Editing a minibinder against a class IV adenylate cyclase

The target is a class IV adenylate cyclase from Candidatus Verstraetearchaeota archaeon.

Target sequence: MACVLIEVEVKAQVYADLPKILDKIRGIGAKFVKSVEQEDTYFTHPCRNFKNSDEALRLRIEEGKAKLTYKGPRISPISKTRFEVETFVEDAQQATLLLEKLGFNRFFTIRKKRHQFRLRDIDIYVDEVYKLGIFIELEKEICEGSFTGVECSLLAIIESLSLPHKIERKSYLELLLEKEMP

Starting binder: MDPLAGVGIRVKLKTNKPVDVEMRVTEKSEDGSVYTLEFRFREDGRERRIRVELNLKKKTFKRLSSS

Co-folded model of the target and the binder:
Amino acid sequence: MACVLIEVEVKAQVYADLPKILDKIRGIGAKFVKSVEQEDTYFTHPCRNFKNSDEALRLRIEEGKAKLTYKGPRISPISKTRFEVETFVEDAQQATLLLEKLGFNRFFTIRKKRHQFRLRDIDIYVDEVYKLGIFIELEKEICEGSFTGVECSLLAIIESLSLPHKIERKSYLELLLEKEMP
Amino acid sequence: MDPLAGVGIRVKLKTNKPVDVEMRVTEKSEDGSVYTLEFRFREDGRERRIRVELNLKKKTFKRLSSS
């Protein structure tokens, strides 16, 4: 029952008003699933430079639940694959205090509203990222075998929306840090 | 140019119930195109392992024998 699979994703910043984007996504046949707000707080450690080591520690609050995630270095510059470990925590404020007492510091907080859609076997997310803009992310899971052509199919969906956009490889954290610390 | 530019690829463990999981790279090819990944997790108190091969050049993904 446990299995390993590949998730192929593409992300683009879209330069259009939210209602137009949502209308376009509905227009290609995608079905609305839900909207959620996410508050992501990233931490640093005074003895380890997570930017230099390509690590991340994140506390995500979503729908009243808190989840703590550690992400290790990417295995390749062209892949987002990393060691990850995550668990839910019962109390976000106490988890933050515990981390701070251990020497971690709150570094940056990202707020976004995520509108989730489903198009056949593709997940589509429209993200309103506070102070950054509106992004679309498409994800498809693939079982064992070939994933040739999946990226092209996802890119083709973005093109079919006929919205001004730019393909984006950077995380929201990377983009916000560049904008606020040029 | 890199043919994967602009695309993210993540390798995930999918289970019926949430599990604590560790993934690590156990082998990689000299040209950096082929990776052996090992997922370690606990299910019902037992440690489980799944090994997979990711080939970024051929764009293939397959499960490996455990021994």

Nothing here comes from an assay; every structure and every effect on binding is a model's prediction.

What is your best estimate of whether D2E, in the binder's opening loop, strengthens, weakens or preserves binding?

Result: Preserves it, by this estimate. Neither aspartate nor the longer glutamate keeps steady contact with the target, so the extra reach apparently finds no partner. The starting design remains the incumbent, the best design so far.

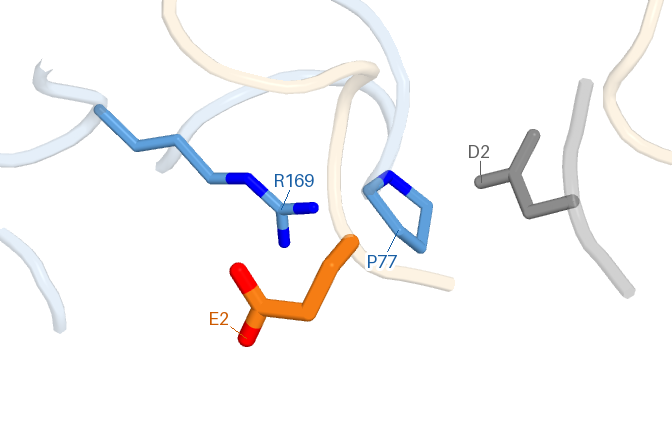
D2E near target P77 and R169, with the old binder laid onto the new pose, the old side chain gray, the new one orange and target residues blue. Only one of the repeated predictions is pictured each time, with dashes for its possible hydrogen bonds; a bond that most other predictions lack is treated as absent in the text.

Would you keep or drop a variant carrying D2H and F61Y?

Result: Drop it; predicted binding suffers. The model cannot place this variant reliably. In the incumbent, binder D2 has no lasting contact, whereas F61, in the fifth strand, rests against target V4, L5 and I6 and hydrogen-bonds to G145 backbone to backbone. A hydroxyl may be unwelcome in that greasy patch, though the histidine could share the blame.

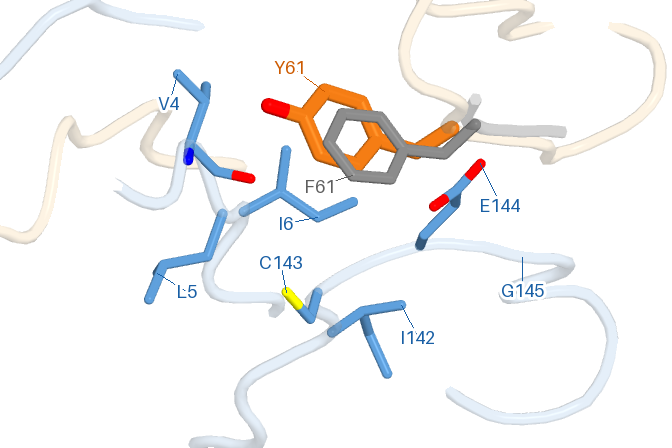
F61Y with target V4, L5, I6 and I142 through G145.

Does R10I, in the first strand, make a better or a worse binder?

Result: A worse binder, by prediction. Isoleucine keeps the backbone hydrogen bond with target E7 but gives up arginine's salt bridge to it and the contact with target K80. Binder I9 also loses its hydrogen bond to target S79. A short, branched hydrocarbon seems poorly suited to these charged surroundings.

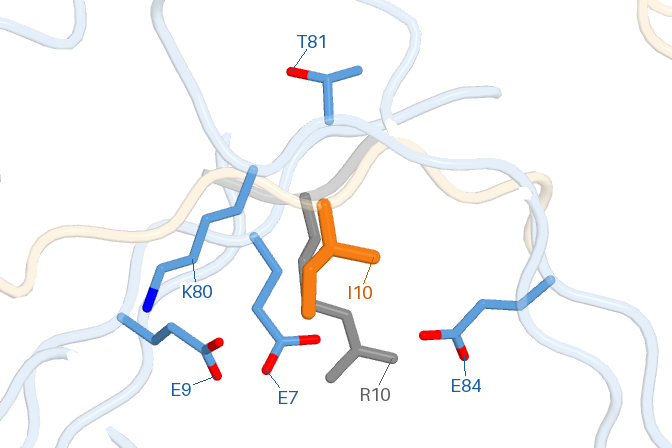
R10I with target E7, E9, K80, T81 and E84.

Do you expect G6S, L13N, L37K and F39Y together to strengthen, weaken or preserve binding?

Result: Weaken it greatly, by this estimate, and no dependable pose emerges. Binder G6 and L13 only graze the target in the incumbent, while third-strand L37 and F39 lean on target I75 and V4, respectively. Making several hydrophobic positions more polar may disturb the interface or the fold, but no edit can be singled out.

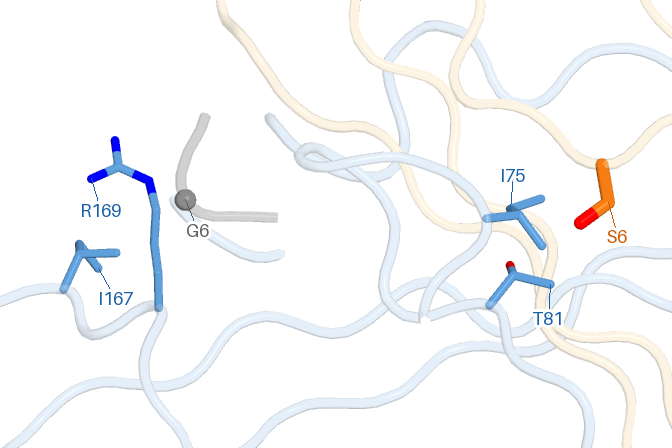
G6S, with the variant laid onto the earlier design's pose and target I75, T81, I167 and R169 drawn.

Would you keep or drop R63T, in the fifth strand?

Result: Keep it; predicted binding improves, and this variant becomes the incumbent. Arginine and threonine both merely brush target E144. A hydrogen bond appears elsewhere, from the backbone of binder V7 to target R169. Threonine generally suits strands, but the local contacts do not explain the gain.

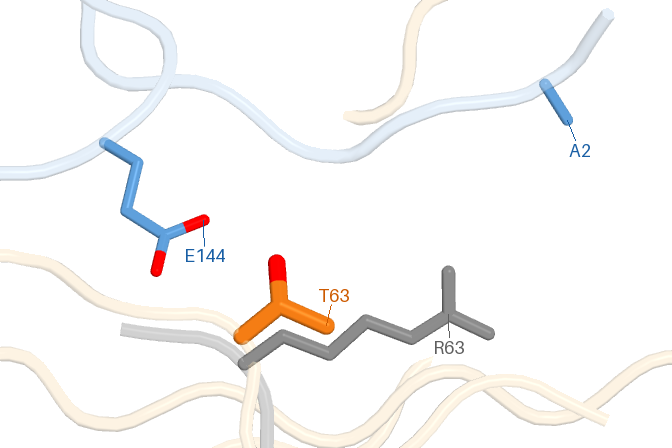
R63T with target A2 and E144.

How would you assess K59L, earlier in that strand: a better binder or a worse one?

Result: A far worse binder, the model predicts. Leucine preserves the backbone pairing with target F147 and the contacts with F147 and T148, but cannot form lysine's salt bridge to target E151. Binder V7, I9 and V11 lose backbone hydrogen bonds too, despite a new salt bridge from binder R10 to target E139. The likely lesson is that E151 needs a polar partner.

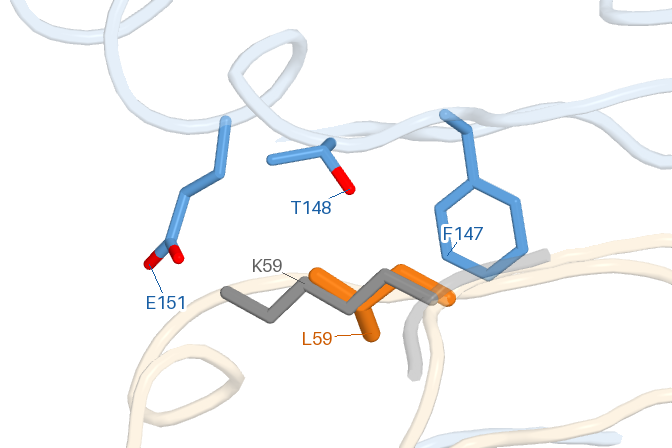
K59L with target F147, T148 and E151.

What is your estimate for R10E, K14R and L37A combined: stronger, weaker or unchanged binding?

Result: About unchanged, by this estimate, so the incumbent stays. Binder E10 sits near the like charges of target E7 and E84, yet keeps its backbone bond and touches target K80. Binder R14 retains lysine's salt bridge to target E141 and adds contact with C3, while binder A37 no longer reaches target I75. These changes may be individually mild or may offset one another.

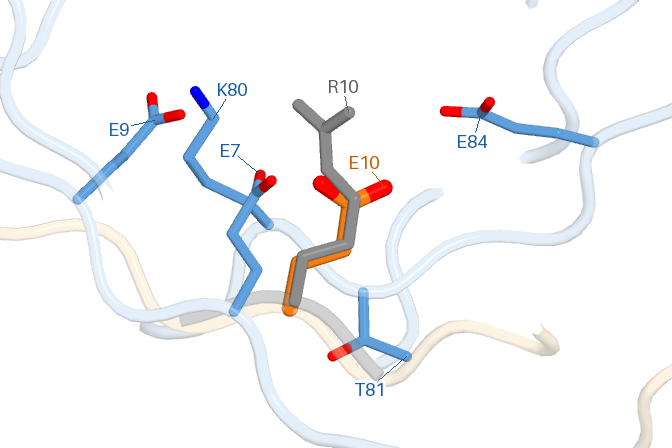
R10E with target E7, E9, K80, T81 and E84.

Would you keep or drop R10E paired with E22I?

Result: Either way; predicted binding hardly shifts, and the incumbent stands. Glutamate again meets target K80 and the same nearby acids. In the binder's second strand, I22 only skims target F83, which E22 lay against. Since glutamate is tolerated at position 10 in both variants and isoleucine was not, a flexible polar side chain may matter more than positive charge.

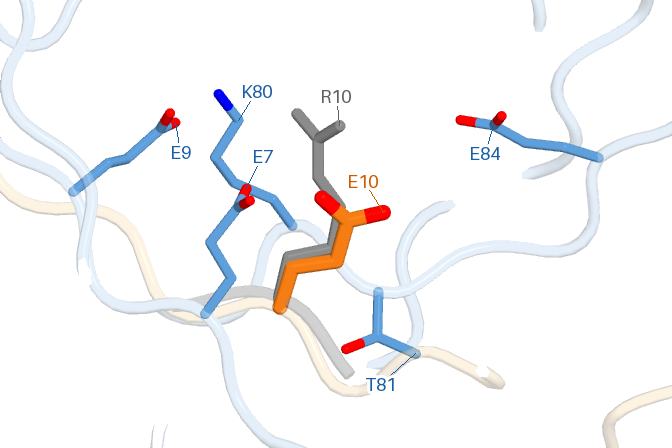
R10E, from the variant with E22I, beside target E7, E9, K80, T81 and E84.

Do I9L and F39Y together make a better or a worse binder?

Result: A better binder, by prediction, and the new incumbent. Binder L9 keeps isoleucine's contacts with target I6 and F147 and its backbone bonds to S79 and K80, and now reaches V8 as well. Binder Y39 lies against target V4 as phenylalanine did. A snugger fit at position 9 is plausible, though neither edit is tested alone. Evidently F39Y, part of an earlier setback, can be accommodated.

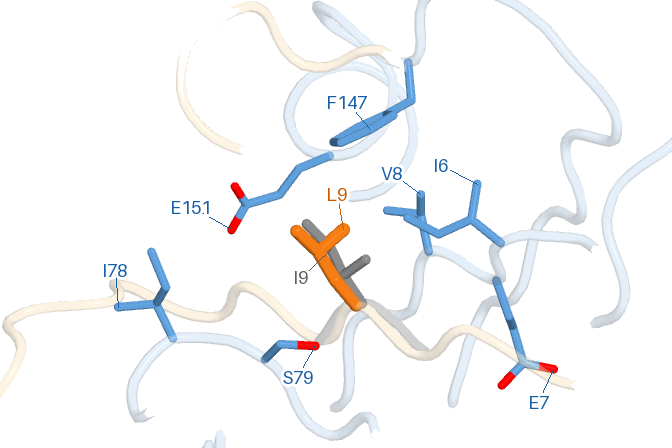
I9L with target I6, E7, V8, I78, S79, F147 and E151.

Would you estimate that L13Y, K59L, F61M and T63V jointly strengthen, weaken or preserve binding?

Result: Weaken it greatly, by this estimate. Binder Y13 settles against target A2 and C3, and binder V63 engages target E144 more closely. However, binder L59 loses contact with target T148, and binder M61 lacks phenylalanine's contact with target C143. K59L was costly alone, making it a reasonable suspect, although the other edits may contribute.

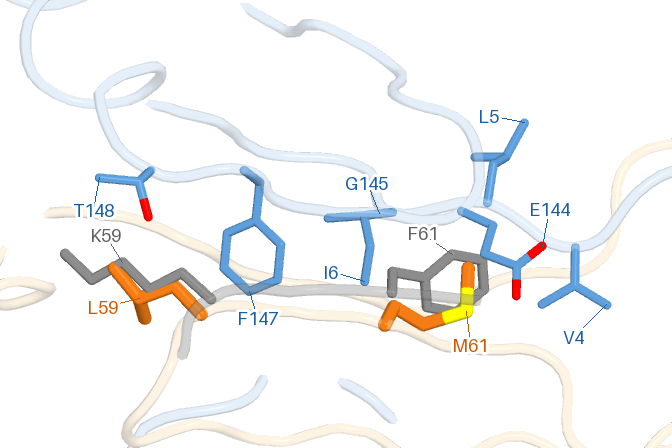
F61M and K59L with target V4, L5, I6, E144, G145, F147 and T148.

Would you keep or drop the combination of G6K, K59H and K62T?

Result: Keep it; predicted binding improves, and it takes over as incumbent. Where glycine only skirted the target, binder K6 lies along target L155 and I167. Binder H59 maintains the backbone pairing with target F147 and hydrogen-bonds to E151, while binder T62 draws back from target E144. Elsewhere, binder E43 gains a hydrogen bond to the backbone of target A2. The credit cannot be divided, but histidine fits the idea that position 59 needs polarity.

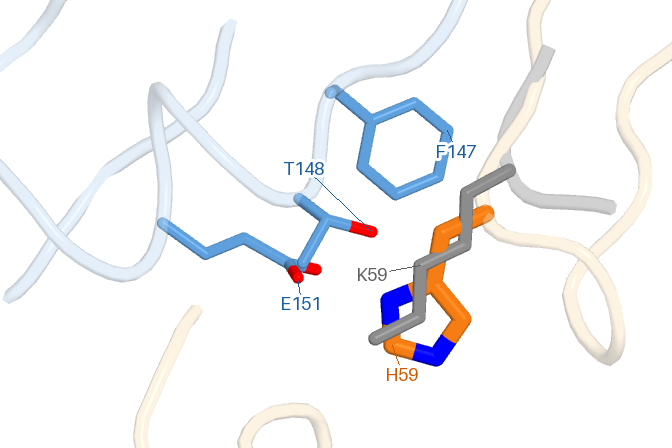
K59H with target F147, T148 and E151.

How do you judge A5G, E43K, N55S and F61Y together: a better binder or a worse one?

Result: A far worse binder, in the prediction, with no trustworthy placement on the target. Binder A5 and N55 make only glancing contacts in the incumbent. E43K reverses the charge of the residue bonded to target A2, and F61Y alters the ring nestled among target V4, L5, I6, C143 and F147. Both variants with F61Y lose a reliable pose, which casts suspicion on the hydroxyl without isolating it.

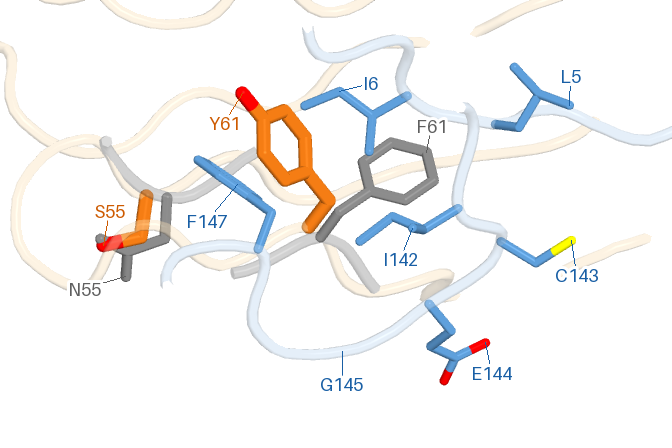
F61Y and N55S, with the variant laid onto the earlier design's pose and target L5, I6, I142 through G145 and F147 drawn.

What is your best estimate of how A5G with V11P affects binding?

Result: It weakens binding greatly, by this estimate. Binder G5 brushes target R169 just as alanine did. In the first strand, P11 still touches target T81 but loses valine's backbone hydrogen bond to it and the contact with target I6. Proline has no amide hydrogen and fits strands poorly, so it is the likelier cause, though glycine may also loosen the loop.

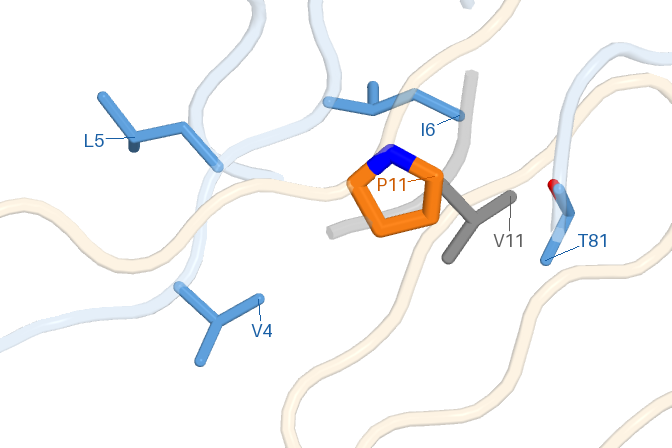
V11P with target V4, L5, I6 and T81.

Would you keep or drop a variant with R10Y, K12R, Y35F and H59L?

Result: Drop it; predicted binding suffers badly, and the pose becomes uncertain. In the incumbent, binder R10 forms salt bridges with target E7 and E9, binder K12 with target E7 and E141, and binder Y35 touches target I75 and S76. Leucine at 59 again removes a polar partner for target E151, but tyrosine at 10 or the more conservative edits could also matter.

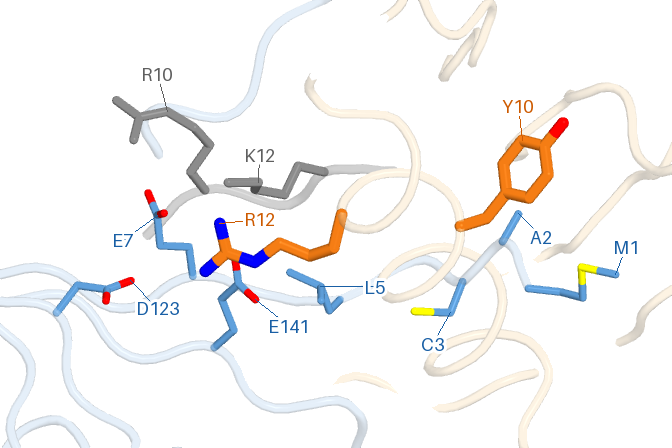
K12R and R10Y, with the variant laid onto the earlier design's pose and target M1, A2, C3, L5, E7, D123 and E141 drawn.

Do L37F and Y39F, both in the third strand, give a better or a worse binder?

Result: A worse binder, the model predicts. Binder F37 touches target T81 as well as I75, and binder F39 stays against target V4. Contacts shift elsewhere: some appear, but binder V11 loses target I6 and binder R10 loses target K80. The bulkier residue at 37 may displace the first strand, or the hydroxyl at 39 may be missed.

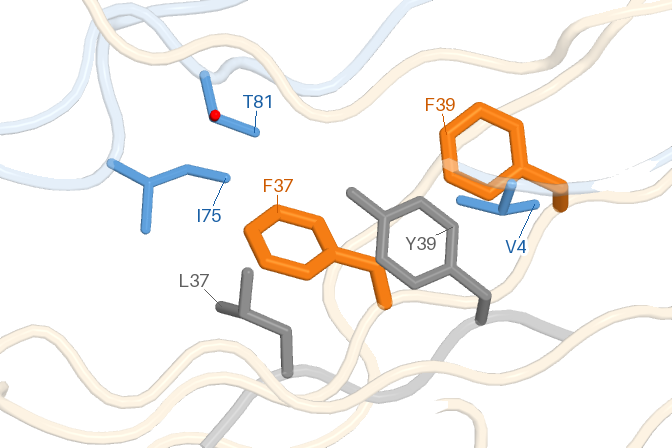
L37F and Y39F with target V4, I75 and T81.

Do you expect K6E, L9K, K12F and E43L together to strengthen, weaken or preserve binding?

Result: Strengthen it, by this estimate, and the edits carry forward. Binder K9 gives up target V8 but still touches I6 and F147, keeps its backbone bonds and gains a salt bridge to E151. Lysine can offer both a greasy stem and a charged tip. Binder F12 sacrifices its salt bridges yet lies across target L5, E7 and E141. Binder E6 exchanges target L155 for R169, and binder L43 trades the bond to target A2 for contact with M1, to which binder N16 now hydrogen-bonds. Any of these could contribute.

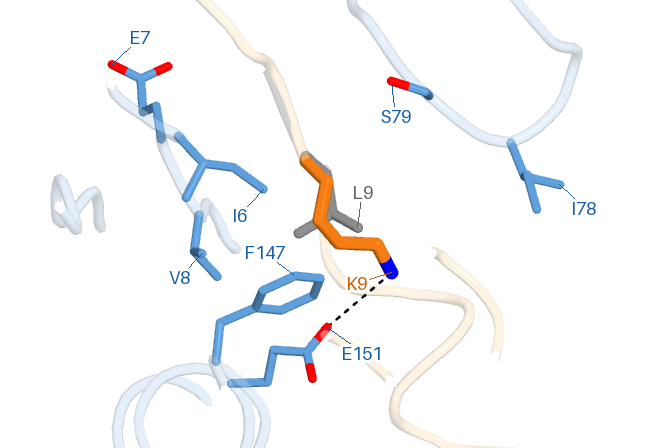
L9K with target I6, E7, V8, I78, S79, F147 and E151.

This last variant is the best overall, with a confidently modelled interface and far better predicted binding than the start. It carries G6E, I9K, K12F, F39Y, E43L, K59H, K62T and R63T.

Final binder: MDPLAEVGKRVFLKTNKPVDVEMRVTEKSEDGSVYTLEYRFRLDGRERRIRVELNLKKHTFTTLSSS

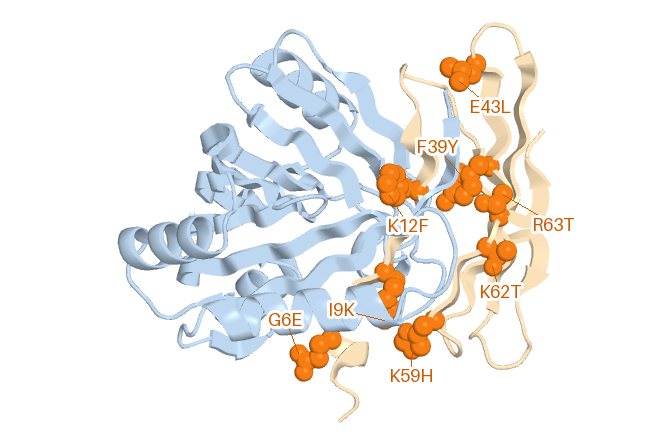
The final complex, with the target pale blue, the binder pale orange and side chains that differ from the start as orange spheres.

What does this target want from a binder? The predictions favor backbone pairing: binder G8, R10, F12, K14 and N16 along the target's first nine residues, binder K9 with target K80, and binder H59 and F61 with target F147 and G145. They favor hydrophobic cover for target V4, I6 and F147, supplied by phenylalanine at binder position 61, valine at 11 and the neighboring Y39, I50, V52 and L54.

They also favor polar partners for target E151, such as histidine or lysine at binder position 59 and lysine at 9. Position 10 appears to suit a flexible charged residue of either sign, position 12 accepts an aromatic ring, and threonine beats arginine at 63. The clearest things to avoid are leucine at 59 and isoleucine at 10, each unfavorable on its own. Proline at 11, tyrosine or methionine at 61 and phenylalanine at 37 also look risky, though each appears only alongside other edits.